# Design review: a minibinder for a Lactococcus PadR regulator

The target was the PadR family transcriptional regulator from Lactococcus.

Target sequence: MLDIIVKEVVIINYINESQLRKGIVEGFLLMIIGQSVDLYGYEISQKFADIGVDDVSMGTIYPILTKFEKNDWVITEIRKSDEGPSRKYYALSAEGKLAQADFISRFATYINIFESLR

Starting binder: MSEEEEEKLKKVARKLAKKLAKKLKEKYGVTLTEENIENLVLAYGSGGEDFIRYIQEILKKKGVNVSYEEAKKIAEEFMKELEKALQ

This is the structural model for those sequences.
Amino acid sequence: MLDIIVKEVVIINYINESQLRKGIVEGFLLMIIGQSVDLYGYEISQKFADIGVDDVSMGTIYPILTKFEKNDWVITEIRKSDEGPSRKYYALSAEGKLAQADFISRFATYINIFESLR
Amino acid sequence: MSEEEEEKLKKVARKLAKKLAKKLKEKYGVTLTEENIENLVLAYGSGGEDFIRYIQEILKKKGVNVSYEEAKKIAEEFMKELEKALQ
């Protein structure tokens, strides 16, 4: 029914999206990791695509995961398999769960401000 | 692993990632950025599956589609060279 509505669209970007979304992507990454028992990096990139954030590639994710490891926000385990290459799995540590809760609280504040202004 | 051993591994892996970048340029005509090279090192540290998938992603973004099996062969050669360099 809505099969031919979208054609070529001219997109105008008034705000610099890369700076705006950098902190949000880190917070979403914490939330994605926290929603699963554990995940490896490729799975995390696929999860971003599934929720409609298509431009978050493995190249974007790896530096953030490295930061999370340095902050002790994730615990990791390398799993070897007879049937394929090894995988490094990530799960939230106790401190990572606190970082996730902090992000959710701060993001909720921005949502409230947005609602008050619209 | 000690800080000294980890730093040695990263230094060797970075050197080999630059060599891999040259091989990819020769074979596929693609030019990797310094960011791509650093991310190769990070992907290697995230396990063999991620390393293979990142090689596919880099090449795809440069307009070259390779199979998982082809990327796996590239990754296996890198891992062999790294193992040898660390002995």

All structures and changes in binding reported here were predicted, not measured.

## Design 1: R53K

R53, in the binder's third helix, rested against target Y42 and M58. Introducing R53K decreased the predicted affinity, and the starting binder remained the running best. Lysine kept the positive charge and touched the same residues, so the contacts did not explain the loss.

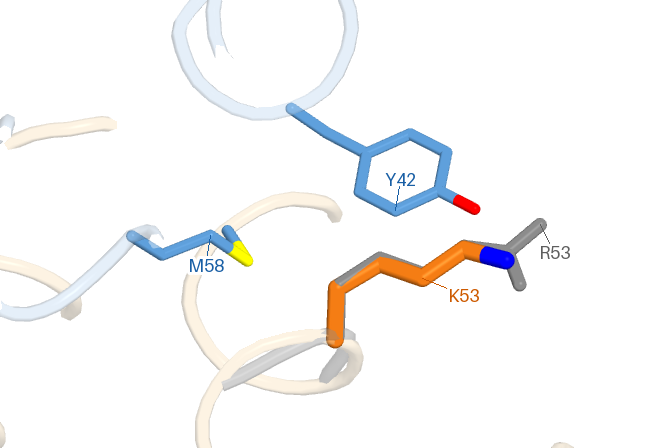
R53K beside target Y42 and M58, with the old side chain in gray, the new one in orange and target residues in blue. Each close-up shows one of several predicted models, with close polar atoms joined by dashes; the discussion ignores those that don't recur across predictions.

## Design 2: G48P

G48, in the loop before the binder's third helix, hydrogen-bonded through its backbone to target S86. In predicted binding, G48P was a step backward from the running best. Proline lay against target P85 and S86, but the hydrogen bonds were gone, probably because it lacks an amide hydrogen and restricts the backbone.

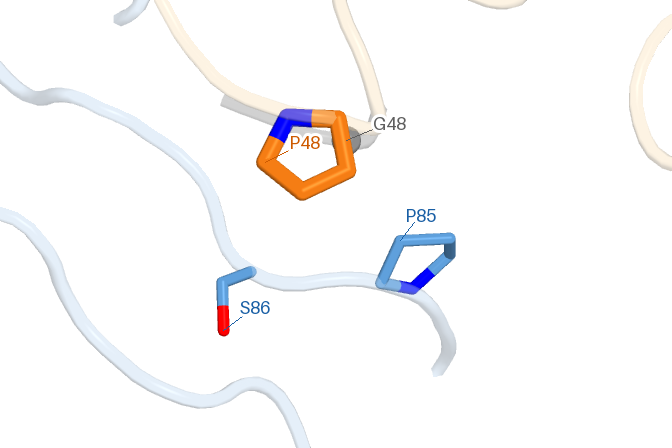
G48P with target P85 and S86.

## Design 3: S46D

S46, in the binder's second helix, made a backbone-to-backbone hydrogen bond with target K88 and also bonded to target Y90. Modelled affinity following S46D turned out about the same, and the edit was not kept. Aspartate preserved both bonds, formed a salt bridge with K88 and packed against target Y62, K88 and Y90. The cost of stripping water from its charge may have offset these additions.

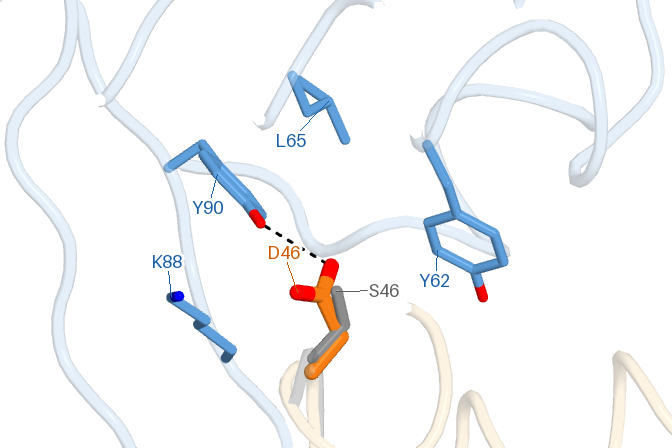
S46D among target Y62, L65, K88 and Y90.

## Design 4: L9E

L9, in the binder's first helix, had no lasting contact with the target. L9E was predicted to make little difference to binding and was set aside. Binder E57 gained a contact with target S57, but the new glutamate stayed out of the interface, which likely explained the indifference.

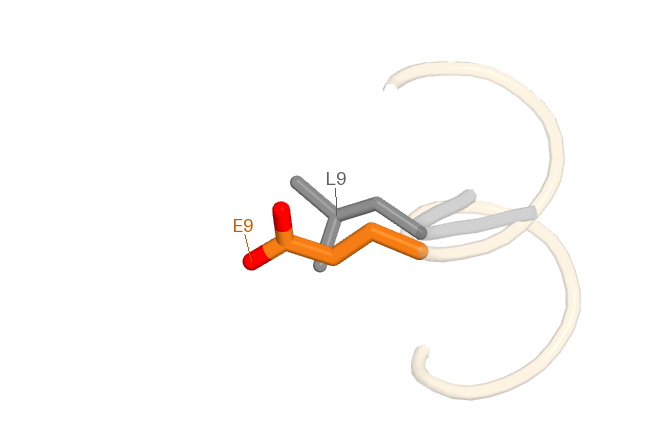
L9E, with no target residue near enough to draw.

## Design 5: E6K

Binder E6, in the same helix, also lacked a steady target partner. Reversing its charge with E6K hardly moved computed binding, and glutamate stayed. Binder E57 again met target S57, while the lysine found no partner, suggesting that charge mattered little here in this pose.

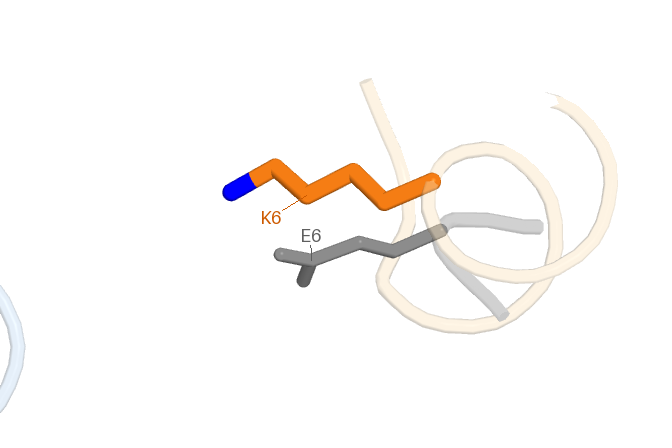
E6K, with no target residue close enough to appear.

## Design 6: Y54D

Y54, in the binder's third helix, packed against target M58 and Y62. Introducing Y54D sharply decreased the predicted affinity. Aspartate only grazed M58. Binder N39 lost its hydrogen bond to target G59, and binder E57 lost both its packing and its hydrogen bond with M58. A short, charged side chain probably could not replace a ring on this largely nonpolar patch.

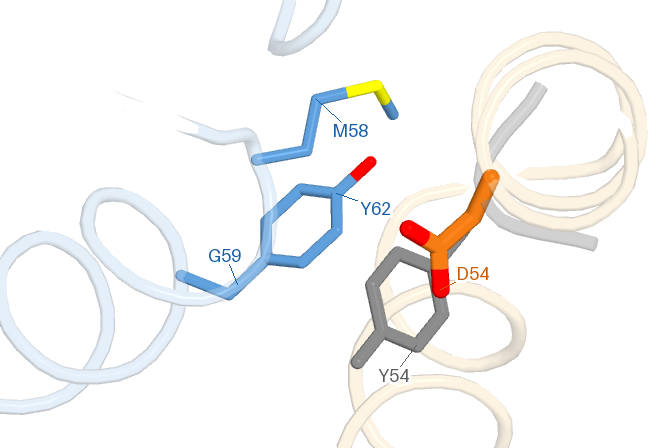
Y54D facing target M58, G59 and Y62.

## Design 7: D50W

Binder D50, early in the third helix, hydrogen-bonded to target Y62 and the backbone of target G41 and Y42, and also touched M58. In modelled binding, D50W was a large step backward from the running best. The binder could not be placed reliably, leaving no new contacts to interpret. Tryptophan was plausibly too bulky and unable to accept the hydrogen bonds.

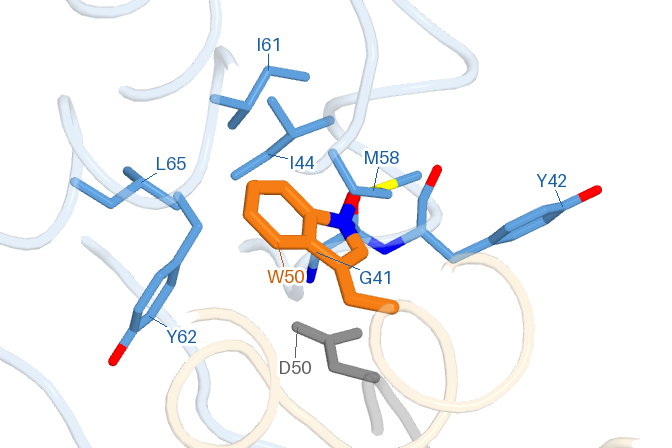
D50W with surrounding target residues, including G41, Y42, M58 and Y62.

## Design 8: G45F

G45, in the binder's second helix, only brushed target K88. Predicted affinity following G45F turned out higher, and this design became the running best. Phenylalanine packed against target I78, and its backbone hydrogen-bonded to that of K88.

The binder also shifted on the target. Its M1 reached target I78 and K80, and its E5 formed a salt bridge with K80. In exchange, binder N39 lost its bond to target G59, binder L42 left target P63, and binder S46 gave up its backbone bond with K88. The ring probably supplied a nonpolar anchor where glycine offered none, though its share could not be separated from that of the shift.

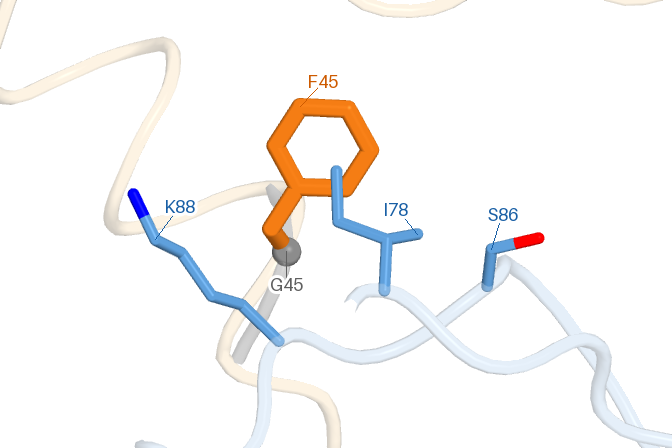
G45F with target I78, S86 and K88, the old binder overlaid on the new pose.

## Design 9: S46D on the G45F binder

In the shifted pose, binder S46 touched target G41, hydrogen-bonded to target Y62 and paired its backbone with that of target Y42. S46D was now predicted to impair binding severely and was dropped.

Aspartate bonded to Y62 and the G41 backbone, but the pairing with Y42 disappeared. Although binder F45 gained contact with target K88, binder D50 lost its bonds to target S45 and Y62 and its packing on M58. The neighboring carboxylates may have repelled each other. An edit tolerated in design 3 had become costly in new surroundings.

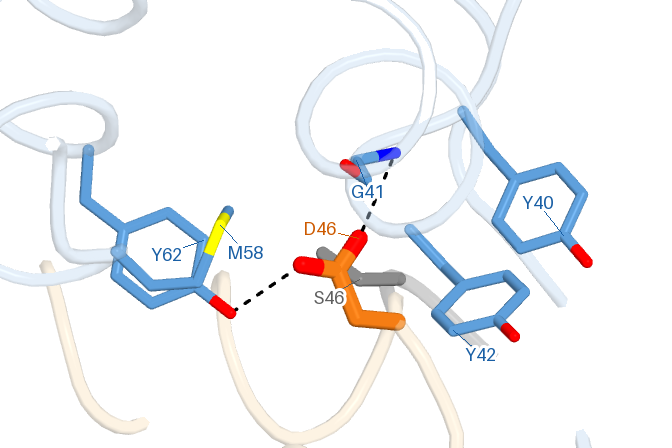
S46D near target Y40, G41, Y42, M58 and Y62.

## Design 10: D50G on the G45F binder

Binder D50 now lay against target Y42 and M58 and hydrogen-bonded to target S45 and Y62. D50G was instructive because it greatly weakened computed binding. Glycine kept only faint contacts. Binder F45 gained packing on target S86 and K88, but binder L42 lost K88, and binder K10 came close to that like-charged residue. Losing the carboxylate's hydrogen bonds was probably the main cost.

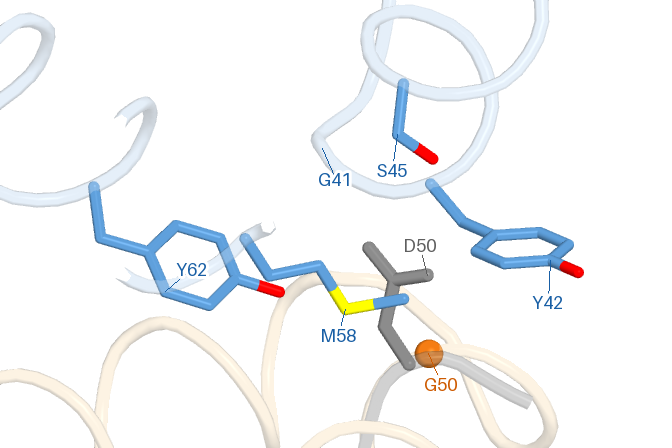
D50G with target G41, Y42, S45, M58 and Y62.

## Design 11: E49P on the G45F binder

Binder E49, in the loop before the third helix, made only glancing contact with target Y42. Introducing E49P increased the predicted affinity, making G45F/E49P the running best. Proline settled against Y42, while the salt bridge between binder E5 and target K80 was lost. Proline rings pack well on aromatic side chains, and this one may also have stiffened the loop in a useful shape.

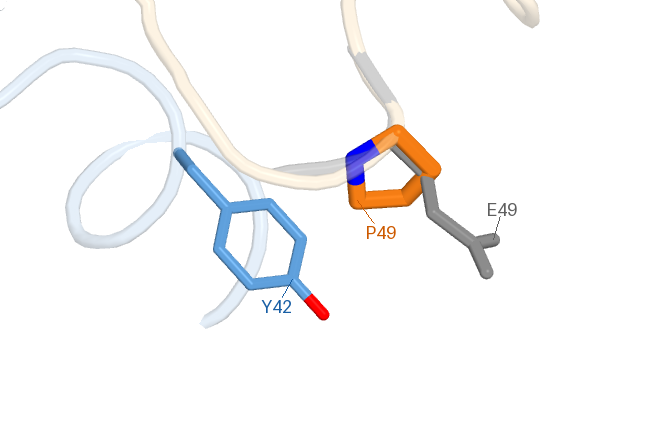
E49P beside target Y42.

## Design 12: Y54I on the G45F/E49P binder

Binder Y54 still spanned target M58 and Y62. In predicted binding, Y54I fell far behind the running best. Isoleucine held M58 but not Y62. Binder E57 lost its packing and hydrogen bond with M58, while binder N39 picked up target P63. Nonpolar character alone seemed insufficient without tyrosine's reach and flat shape.

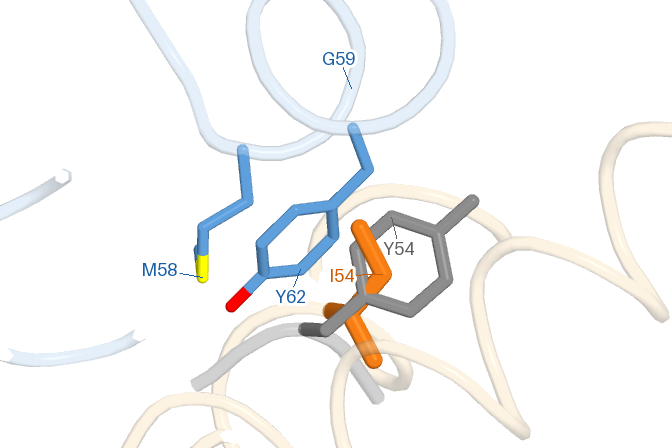
Y54I with target M58, G59 and Y62.

## Design 13: D50G on the G45F/E49P binder

Now next to a proline, binder D50 still bonded to target S45 and Y62 and touched target Y42 and M58. Computed affinity following D50G turned out much lower. Glycine merely skimmed the tyrosines, binder E6 lost its bond to target I78, and binder E57 no longer packed on M58. The proline evidently did not make the aspartate's hydrogen bonds dispensable.

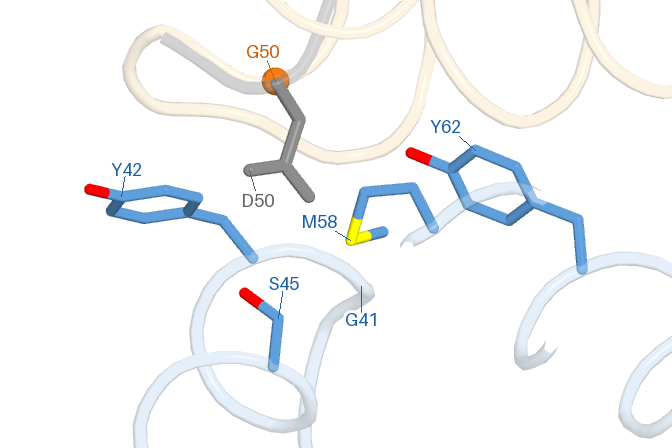
D50G amid target G41, Y42, S45, M58 and Y62.

## Design 14: R53K on the G45F/E49P binder

Binder R53 by now scarcely reached target Y42 and M58. R53K was predicted to leave binding about the same and was not adopted. Lysine packed on M58 as binder E57 ceased to, perhaps an even trade. Arginine's more marginal role could explain why replacing it cost less than in design 1.

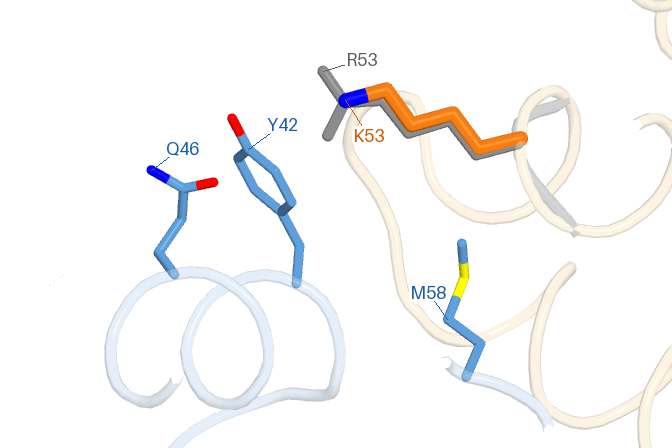
R53K near target Y42, Q46 and M58.

## Design 15: Y54W on the G45F/E49P binder

Y54W enlarged the binder ring that lay on target M58 and Y62. It deserved attention because it greatly impaired predicted binding. Tryptophan touched both residues, and only the packing of binder E57 on M58 was lost. Design 14 had tolerated that loss, so the contacts did not fully explain the result. The site may have required tyrosine's particular size and shape.

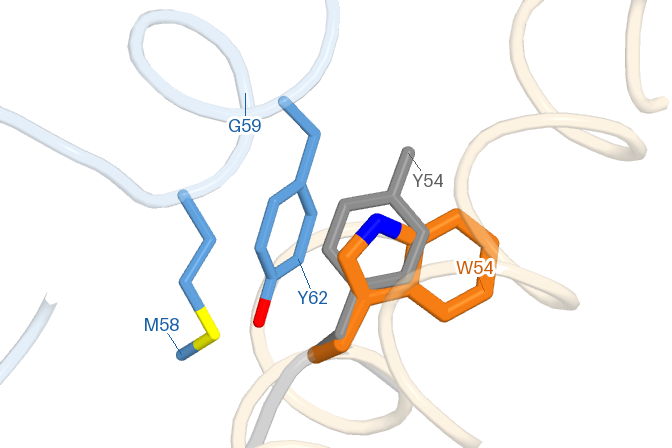
Y54W facing target M58, G59 and Y62.

## Design 16: E6P on the G45F/E49P binder

Binder E6 now rested on target I78 and hydrogen-bonded to its backbone. In modelled binding, E6P was a step backward from the running best. Proline made little contact with I78, and binder M1 also lost its packing there. Besides removing the hydrogen bond, proline probably distorted the first helix.

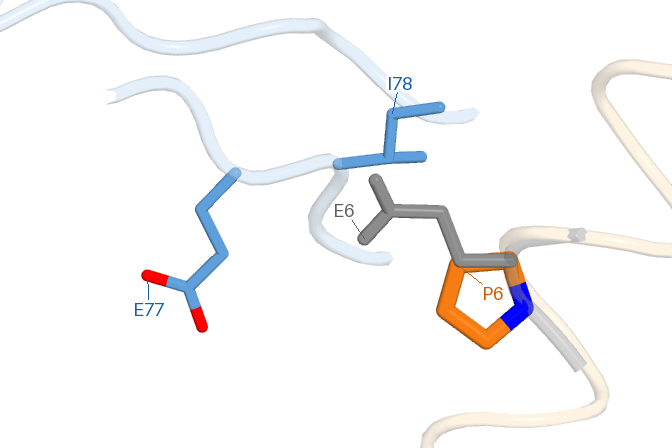
E6P beside target E77 and I78.

## G45F/E49P and what the target favored

The best design overall carried G45F/E49P and was predicted to bind far better than the starting binder, with a confidently modelled interface.

Final binder: MSEEEEEKLKKVARKLAKKLAKKLKEKYGVTLTEENIENLVLAYFSGGPDFIRYIQEILKKKGVNVSYEEAKKIAEEFMKELEKALQ

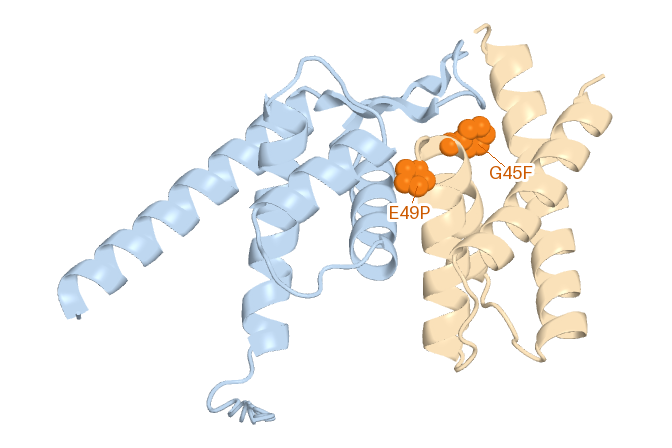
The whole final complex, with the target in pale blue, the binder in pale orange and the G45F/E49P side chains as orange spheres.

The predictions favored an interface centered on target Y42, M58 and Y62. Binder position 54 called for tyrosine, as aspartate, isoleucine and tryptophan all fared much worse. Position 50 favored a compact, hydrogen-bonding aspartate over glycine or tryptophan. In the final pose, position 46 favored a small, neutral serine over another negative charge. Binder N39, L42 and A43 also lay against target Y62, and binder E57 bonded to target S57, M58 and G59, but none of these positions was varied.

The predicted gains came from placing rings where contact had been faint: phenylalanine at binder position 45 against target I78, S86 and K88, and proline at position 49 against target Y42. Proline was best avoided where it removed hydrogen bonds, as at binder G48 in the starting pose and binder E6 in the final one.